A review of minibinder mutations against the cockroach allergen Bla g 4

A tyrosine on a loop of Bla g 4, an allergen from Blattella germanica, met both helices of the 68-residue starting binder and marked one end of the site.

Target sequence: NEDCFRHESLVPNLDYERFRGSWIIAAGTSEALTQYKCWIDRFSYDDALVSKYTDSQGKNRTTIRGRTKFEGNKFTIDYNDKGKAFSAPYSVLATDYENYAIVEGCPAAANGHVIYVQIRFSVRRFHPKLGDKEMIQHYTLDQVNQHKKAIEEDLKHFNLKYEDLHSTCH

Starting binder: MIYFEEYTEEEKKVIREISKLEDKKLERVFEADVDDLDEEEMEEIMDEIFELEDRIEELKAELKRLRQ

The predicted pose of the binder on its target:
């Protein structure tokens, strides 16, 4: 949707194969997304999107399935929720593929428009400790900190600072 | 851009298996994150997660070979 996108992507020739896999949404411009704790999106080779998150209380896990379609640096996600179809446009603004991405979109959940930072989820970096809850939150913060300089450099192109974003996974 | 329908049938079989294992892996990650697991249970679930990851990487390498 051309009316949604406000920024030119730094990766207009997105490598879809490298982009596929799991990402944790860490923070974004929309406060509305804070109601979903540590939303994880998995972009599959068969064009399926599997999304998982917990509610703000950390009690209920939800899985949503949708379909993605990529064109250039843009993708749409089509959900069917209880017989009602939803479609939302997205644009990958920046990514190093291995650690982080910055995405712009207009999902209904973001109340119109959002730019968010997402973090690559890798089980080889995931080190749960016995008795420790919220390990996905700890992982996400650690990865943001390790790549903070690159994330901030790219956010600057879009007139954003990480500190001004609403954290959705801490 | 390559869409799923553009893969060969052999490639599609590999992709379906990857997706099945990725689903199982993510479910196990959430179990490790939220369930009250003892030391033995944690070791078992993490071993399974790494075994799934190893198998997924093997399948991704196979997909790459098929696409050459």
């Amino acid at each position: 949707n051309e009316d949604c996108f406000r920024h030119e992507s730094l990766v207009p020739n997105l490598d879809y194969e490298r982009f596929r896999g799991s990402w944790i949404i860490a923070a974004g411009t929309s406060e509305a997304l804070t109601q979903y704790k540590c939303w994880i999106d998995r972009f599959s080779y068969d064009d399926a999107l599997v999304s998982k998150y917990t509610d703000s209380q950390g009690k209920n896990r939800t899985t949503i399935r949708g379909r993605t379609k990529f064109e250039g640096n843009k993708f749409t996600i089509d959900y069917n929720d209880k017989g009602k179809a939803f479609s939302a446009p997205y644009s990958v603004l920046a990514t190093d593929y291995e650690n982080y991405a910055i995405v712009e979109g207009c999902p209904a959940a973001a109340n119109g428009h959002v730019i968010y930072v997402q973090i690559r989820f890798s089980v080889r970096r995931f080190h749960p400790k016995l008795g420790d809850k919220e390990m996905i939150q700890h992982y996400t913060l650690d990865q943001v900190n390790q790549h903070k300089k690159a994330i901030e450099e790219d956010l600057k192109h879009f007139n954003l600072k990480y500190e001004d974003l609403h954290s959705t996974c801490h | 851009m390559i869409y799923f329908e553009e893969y060969t049938e052999e490639e599609k079989k590999v992709i379906r298996e990857i997706s099945k294992l990725e689903d199982k892996k993510l479910e196990r990650v959430f179990e490790a994150d939220v369930d009250d697991l003892d030391e033995e249970e944690m070791e078992e679930i993490m071993d399974e997660i790494f075994e799934l990851e190893d198998r997924i990487e093997e399948l991704k390498a196979e997909l790459k070979r098929l696409r050459q």

Beyond that tyrosine, Tyr45, the binder's first helix crossed target strands bearing Ile40, Arg42, Lys52 and Arg61, while its second ran past the target's Val123, Arg124 and Pro128. Every structure and binding outcome here was computed, and none was measured. Each trial was built on the best design so far, called the baseline.

Trial 1. In silico, the variant with aspartate 33 to asparagine and glutamate 53 to glutamine improved in affinity over the starting baseline. On the first helix, Asn33 kept the hydrogen bonds to the backbone of the target's Met135 and Ile136 and added one to Gln137. On the second, Gln53 lay against the target's Val123 and Arg124, as the glutamate had. Neutral amides apparently suited these spots, though their contributions could not be separated. Both were carried forward.

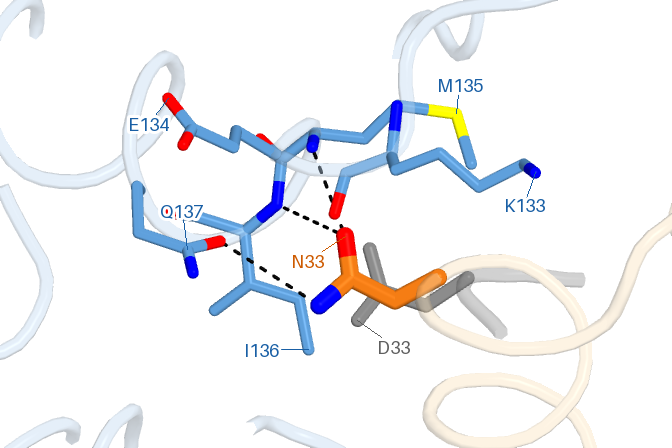
Aspartate 33 to asparagine, with the old side chain in gray, the new in orange and target residues, including Met135, Ile136 and Gln137, in blue. Throughout, dashed lines are the polar contacts of just the one model drawn; the description keeps to bonds found in a majority of the models.

Trial 2. The variant with glutamate 22 to tyrosine and glutamate 39 to aspartate seemed, as modelled, to bind far less strongly than the baseline. Binder Glu22 had rested against the target's Arg42, and binder Glu39 against Leu130. The variant could not be placed reliably, so no new contacts explained the drop, though losing an acid beside an arginine was a plausible cost. Neither mutation was kept.

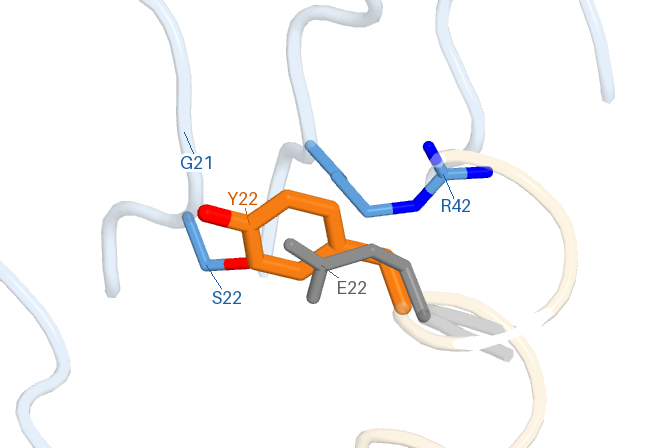
Glutamate 22 to tyrosine, with the target's Gly21, Ser22 and Arg42.

Trial 3. When introduced into this binder, phenylalanine 4 to tryptophan and lysine 25 to glutamine had little effect on predicted binding. In the binder's opening loop, Trp4 still met the target's Asp46 but lost a backbone hydrogen bond to Asp47. Binder Gln25 touched the target's Val123 as the lysine had, suggesting that this contact needed no charge. The baseline stood.

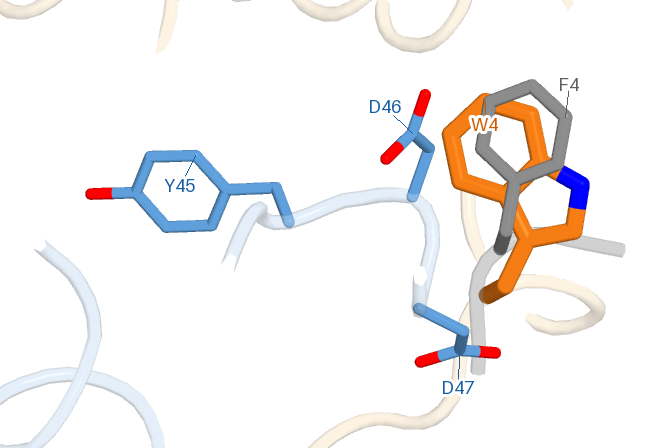
Phenylalanine 4 to tryptophan, beside the target's Tyr45, Asp46 and Asp47.

Trial 4. Following glutamate 22 to aspartate and asparagine 33 to aspartate, the target was predicted to be bound worse than by the baseline. The shorter Asp22 still reached the target's Arg42. Restoring binder Asp33 removed the hydrogen bond to the target's Gln137, and binder Glu27 lost its salt bridge to Arg61. This fitted a preference for the amide at position 33, although either mutation could have been responsible. Both were dropped.

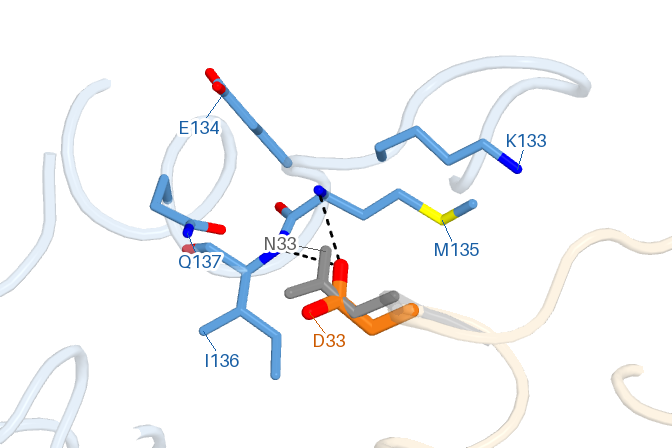
Asparagine 33 to aspartate, near the target's Met135, Ile136 and Gln137.

Trial 5. With phenylalanine 4 to tryptophan and isoleucine 15 to valine, computed affinity declined relative to the baseline. Trp4 retained the phenylalanine's contacts, and Val15, on the first helix, still touched the target's Tyr45 and Asp46. Since the tryptophan had been tolerated in trial 3, looser packing by the smaller valine was the likelier cause, though unproven. The pair was set aside.

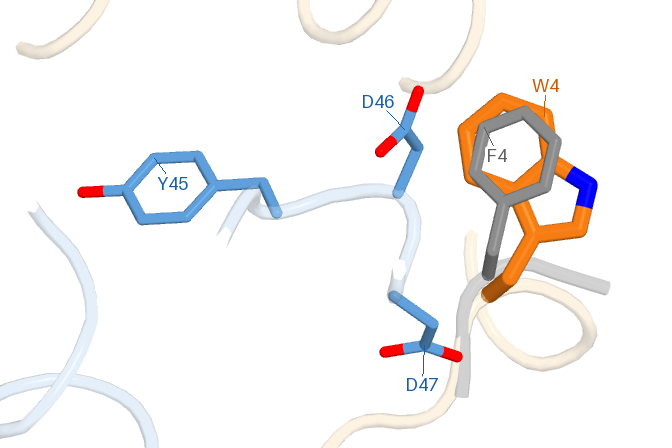
Phenylalanine 4 to tryptophan, with target residues Tyr45 through Asp47.

Trial 6. The variant with leucine 37 to phenylalanine and methionine 46 to phenylalanine appeared in the model to bind about as strongly as the baseline. Phe37, between the binder's helices, only grazed the target, as the leucine had. Binder Phe46 kept the target's Phe126 and Pro128 and reached Met135, but binder Met42 lost its own contact with Met135. The added bulk may simply have redistributed the packing, and it was not adopted.

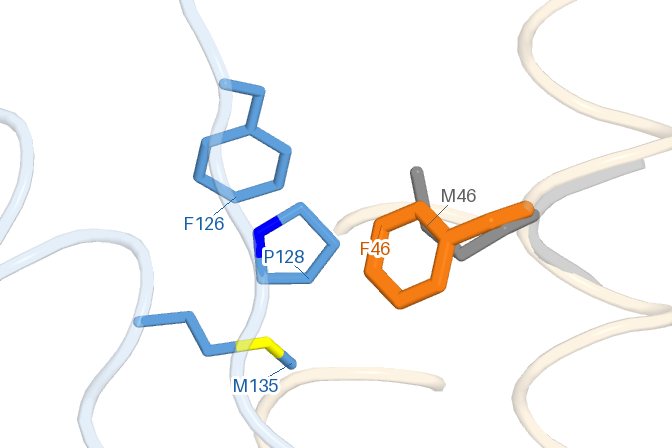
Methionine 46 to phenylalanine, with the target's Phe126, Pro128 and Met135.

Trial 7. Introduced into the binder's opening loop, tyrosine 3 to lysine and tyrosine 7 to arginine left expected binding about the same. Lys3 gave up the tyrosine's contact with the target's Lys69 and its hydrogen bond to the Phe70 backbone. Binder Arg7 turned a glancing contact with the target's Glu17 into a salt bridge. Gain and loss may have cancelled, and the baseline remained.

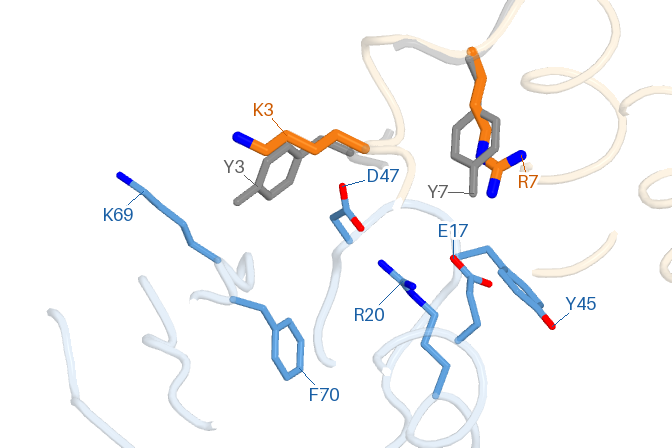
Tyrosine 3 to lysine and tyrosine 7 to arginine, with the target's Glu17, Asp47, Lys69 and Phe70.

Trial 8. After glutamine 53 to isoleucine and lysine 60 to arginine, predicted binding was far worse than the baseline's. Ile53 kept the target's Val123 but lost Arg124, and binder Arg60 only brushed Tyr45, against which the lysine had packed. Both mutations thinned the second helix's contacts, perhaps because a branched side chain lacked reach and a broad guanidinium fitted poorly. Neither was retained.

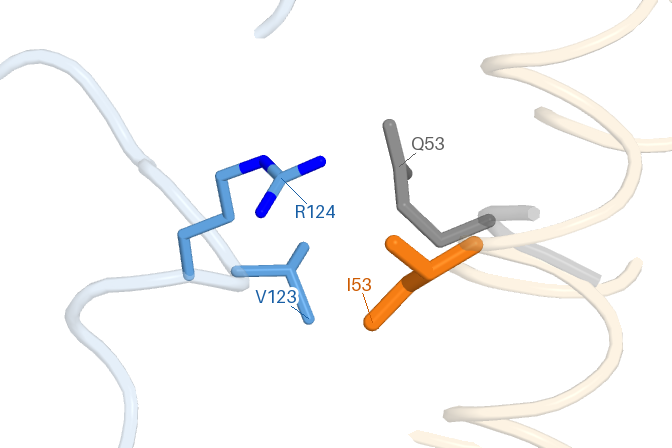
Glutamine 53 to isoleucine, beside the target's Val123 and Arg124.

Trial 9. In silico, the variant with methionine 1 to leucine and tyrosine 3 to arginine was on par with the baseline in affinity. Leu1 took over the packing against the target's Tyr16 and Phe70. Binder Arg3 formed a salt bridge with the target's Asp47 but also approached its Arg67, where repulsion may have offset the gain. The baseline was unchanged.

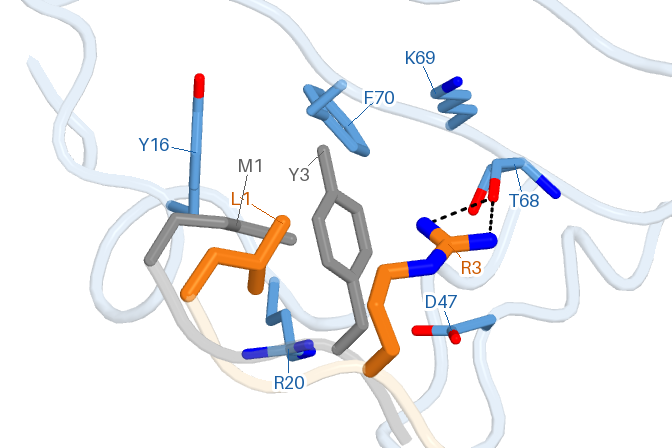
Methionine 1 to leucine and tyrosine 3 to arginine, with the target's Tyr16, Asp47, Lys69 and Phe70.

Trial 10. The variant with aspartate 23 to glutamine and valine 29 to isoleucine seemed, by prediction, to bind far more weakly than the baseline. Binder Asp23 had formed salt bridges with the target's Arg42 and Arg65, while binder Val29 had nestled among Phe121, Phe126 and Ile136. No dependable arrangement of the new complex emerged, so lost charge pairing and crowding were only possible explanations. Both mutations were discarded.

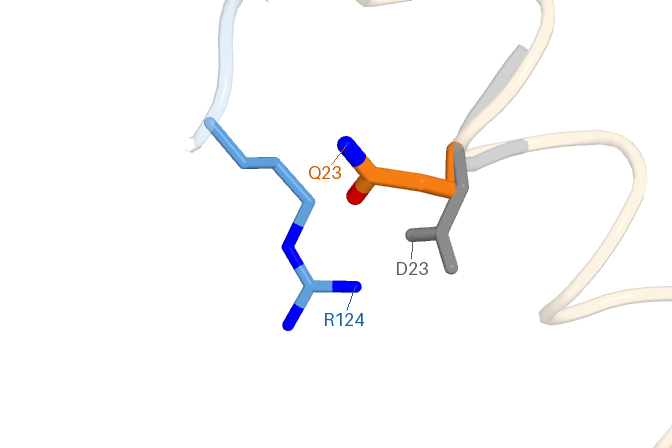
Aspartate 23 to glutamine, with the old binder superimposed on the new pose and the target's Arg124 drawn.

Trial 11. When introduced into the second helix, glutamate 43 to arginine and phenylalanine 50 to tyrosine improved predicted binding. Arg43 skimmed the target's Leu130, where the glutamate had made no steady contact. Binder Tyr50 replaced light contacts with packing against the target's Val123 and a hydrogen bond to the Phe126 backbone. The hydroxyl offered a visible explanation, but the charge reversal could also have mattered. Both entered the baseline.

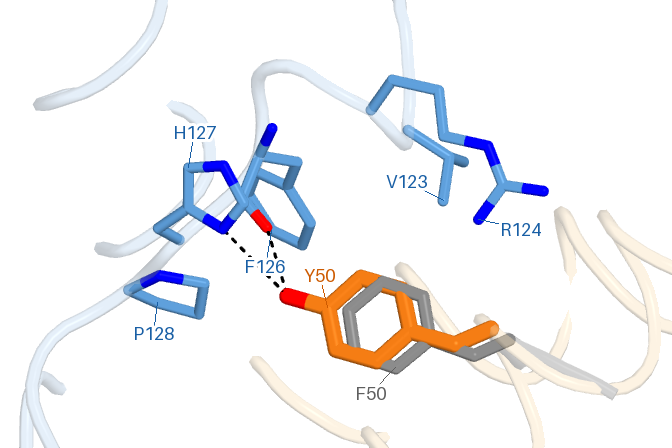
Phenylalanine 50 to tyrosine, near the target's Val123, Arg124 and Phe126.

Trial 12. Following serine 19 to valine and valine 34 to glutamate, the target was expected to be bound slightly better than by the baseline. Both first-helix positions had made only marginal contact. Val19 now packed against the target's Asp46, while binder Glu34 formed a hydrogen bond with Thr54 and a salt bridge with Arg61. An acid plausibly suited this basic patch, though some packing was lost elsewhere. Both mutations were carried forward.

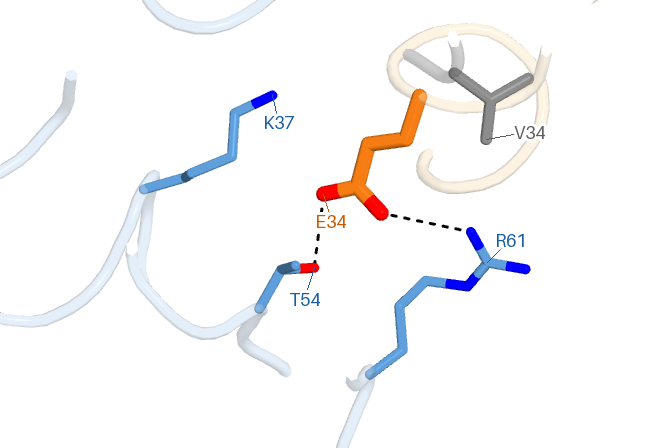
Valine 34 to glutamate, with the target's Lys37, Thr54 and Arg61.

Trial 13. With tyrosine 3 to aspartate and glutamate 39 to valine, modelled affinity fell below the baseline's. Val39 settled against the target's Leu130, but binder Asp3 lost the tyrosine's hold on Lys69 and Phe70. The opening loop rearranged, and binder Phe4 left the target's Asp46 and Asp47. Placing an acid near those aspartates may have been unfavorable. Neither mutation was kept.

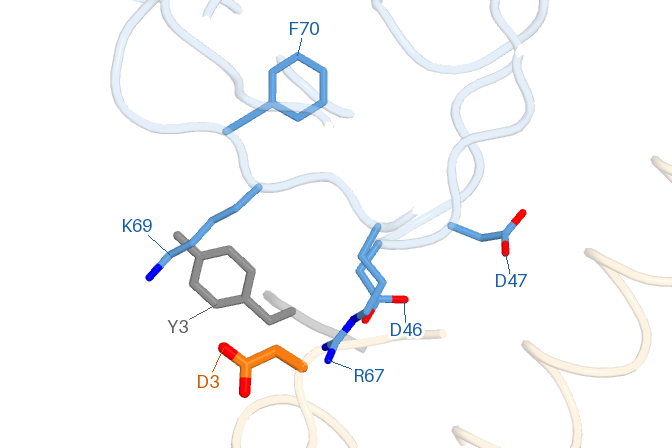
Tyrosine 3 to aspartate, with the target's Asp46, Asp47, Lys69 and Phe70.

Trial 14. The variant with valine 29 to isoleucine and aspartate 35 to tryptophan appeared in the prediction to bind less strongly than the baseline. Ile29 kept the target's Phe121 and Phe126 and added Ile136. In the binder's connecting loop, Trp35 exchanged a salt bridge to the target's Arg61 for a backbone hydrogen bond to Lys133, possibly a poor trade. The baseline stood. That Ile29 could be accommodated here pointed toward the loss of binder Asp23 as the larger problem in trial 10.

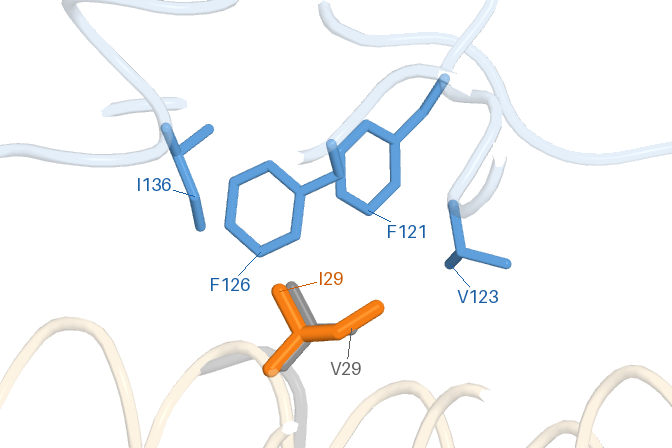
Valine 29 to isoleucine, among the target's Phe121, Val123, Phe126 and Ile136.

Trial 15. Introduced together, alanine 32 to phenylalanine and lysine 60 to methionine made no appreciable difference to computed binding. Phe32 spread across the target's Phe126, Pro128, Leu130 and Met135, far beyond the alanine's reach, and binder Met60 preserved the packing against Tyr45. However, binder Val29 lost the target's Phe126 and binder Glu27 its salt bridge to Lys52, which may have balanced the gain. The pair was not adopted.

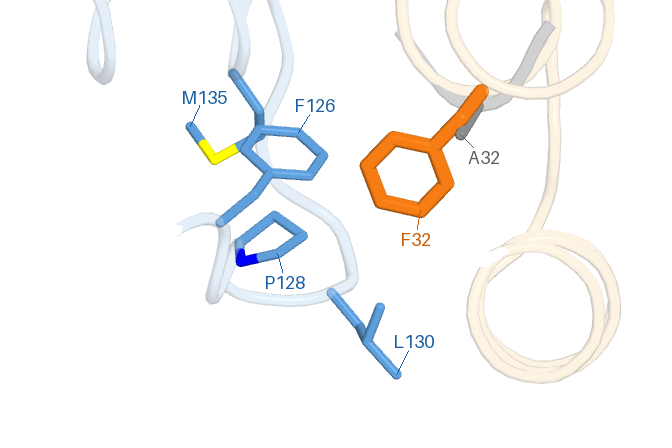
Alanine 32 to phenylalanine, with the target's Phe126, Pro128, Leu130 and Met135.

Trial 16. After phenylalanine 30 to glutamate and glutamate 57 to tryptophan, the target was predicted to be bound far worse than by the baseline. Phe30 had covered the target's Ile40, Lys52, Tyr53 and Arg61. The glutamate paired with Lys52 and Arg61 but abandoned Ile40 and Tyr53. Binder Trp57 lost a salt bridge to the target's Arg124 and found no lasting partner. The new charge pairs apparently could not repay these losses, and both mutations were dropped.

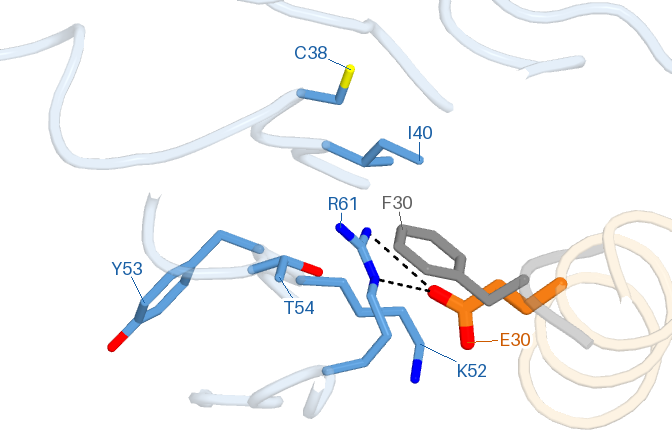
Phenylalanine 30 to glutamate, with the target's Ile40, Lys52, Tyr53 and Arg61.

Trial 17. In silico, the variant with glutamate 39 to serine and tyrosine 50 to phenylalanine roughly matched the baseline's affinity. Ser39 sat more firmly against the target's Leu130, while binder Phe50 touched Val123 and lost the hydrogen bond to the Phe126 backbone. That bond therefore looked dispensable here, a reason not to credit the tyrosine alone for trial 11. The baseline was retained.

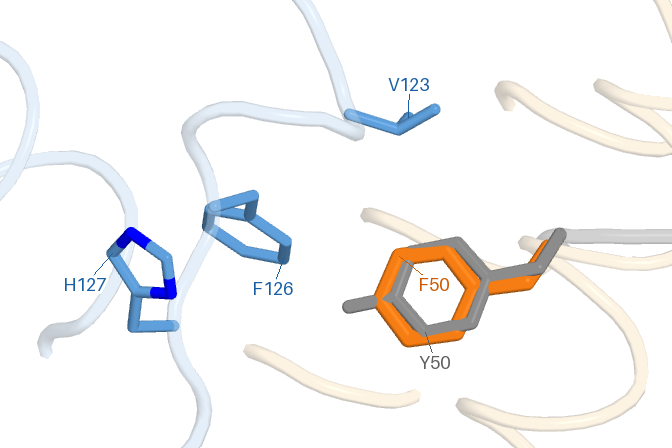
Tyrosine 50 to phenylalanine, beside the target's Val123, Phe126 and His127.

The best design came from trial 12 and was predicted to bind far better than the start, with a confidently modelled interface. It carried the new residues Val19, Asn33, Glu34, Arg43, Tyr50 and Gln53.

Final binder: MIYFEEYTEEEKKVIREIVKLEDKKLERVFEANEDDLDEEEMREIMDEIYELQDRIEELKAELKRLRQ

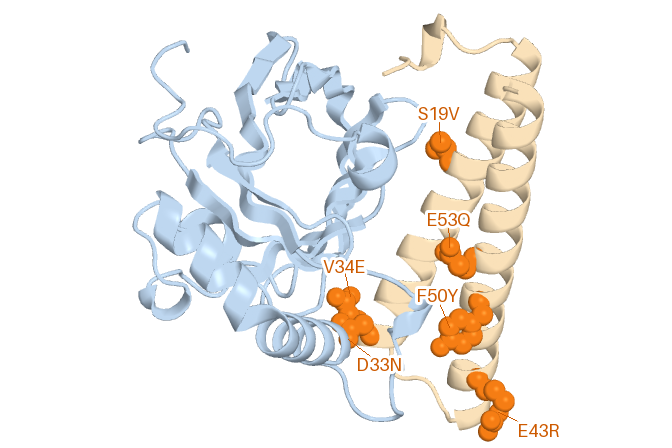
The whole final complex, with the target in pale blue, the binder in pale orange and side chains that differ from the start as orange spheres.

Against this target, the predictions favored a first helix with a hydrophobic center bordered by acids. Binder Leu26 and Phe30 covered the target's Ile40 and Lys52, while binder Val29 met Phe121 and Phe126. Acids at binder positions 22, 23, 27, 34 and 35 faced the target's Arg42, Arg65, Lys52 and Arg61. The favored designs also had isoleucine at binder position 15, against Tyr45, and asparagine at 33, against the Met135 and Ile136 backbone. On the second helix, they placed Gln53 and the acids Asp54 and Glu57 around the target's Arg124.

Because mutations came in pairs, each preference remained an inference. The predictions disfavored variants that removed acids facing the target's arginines, replaced the ring at binder position 30 with a charge, put an acid at position 3, or combined isoleucine at 53 with arginine at 60. Basic residues in the opening loop and extra aromatic bulk at binder positions 32, 37 and 46 were tolerated but brought no predicted gain.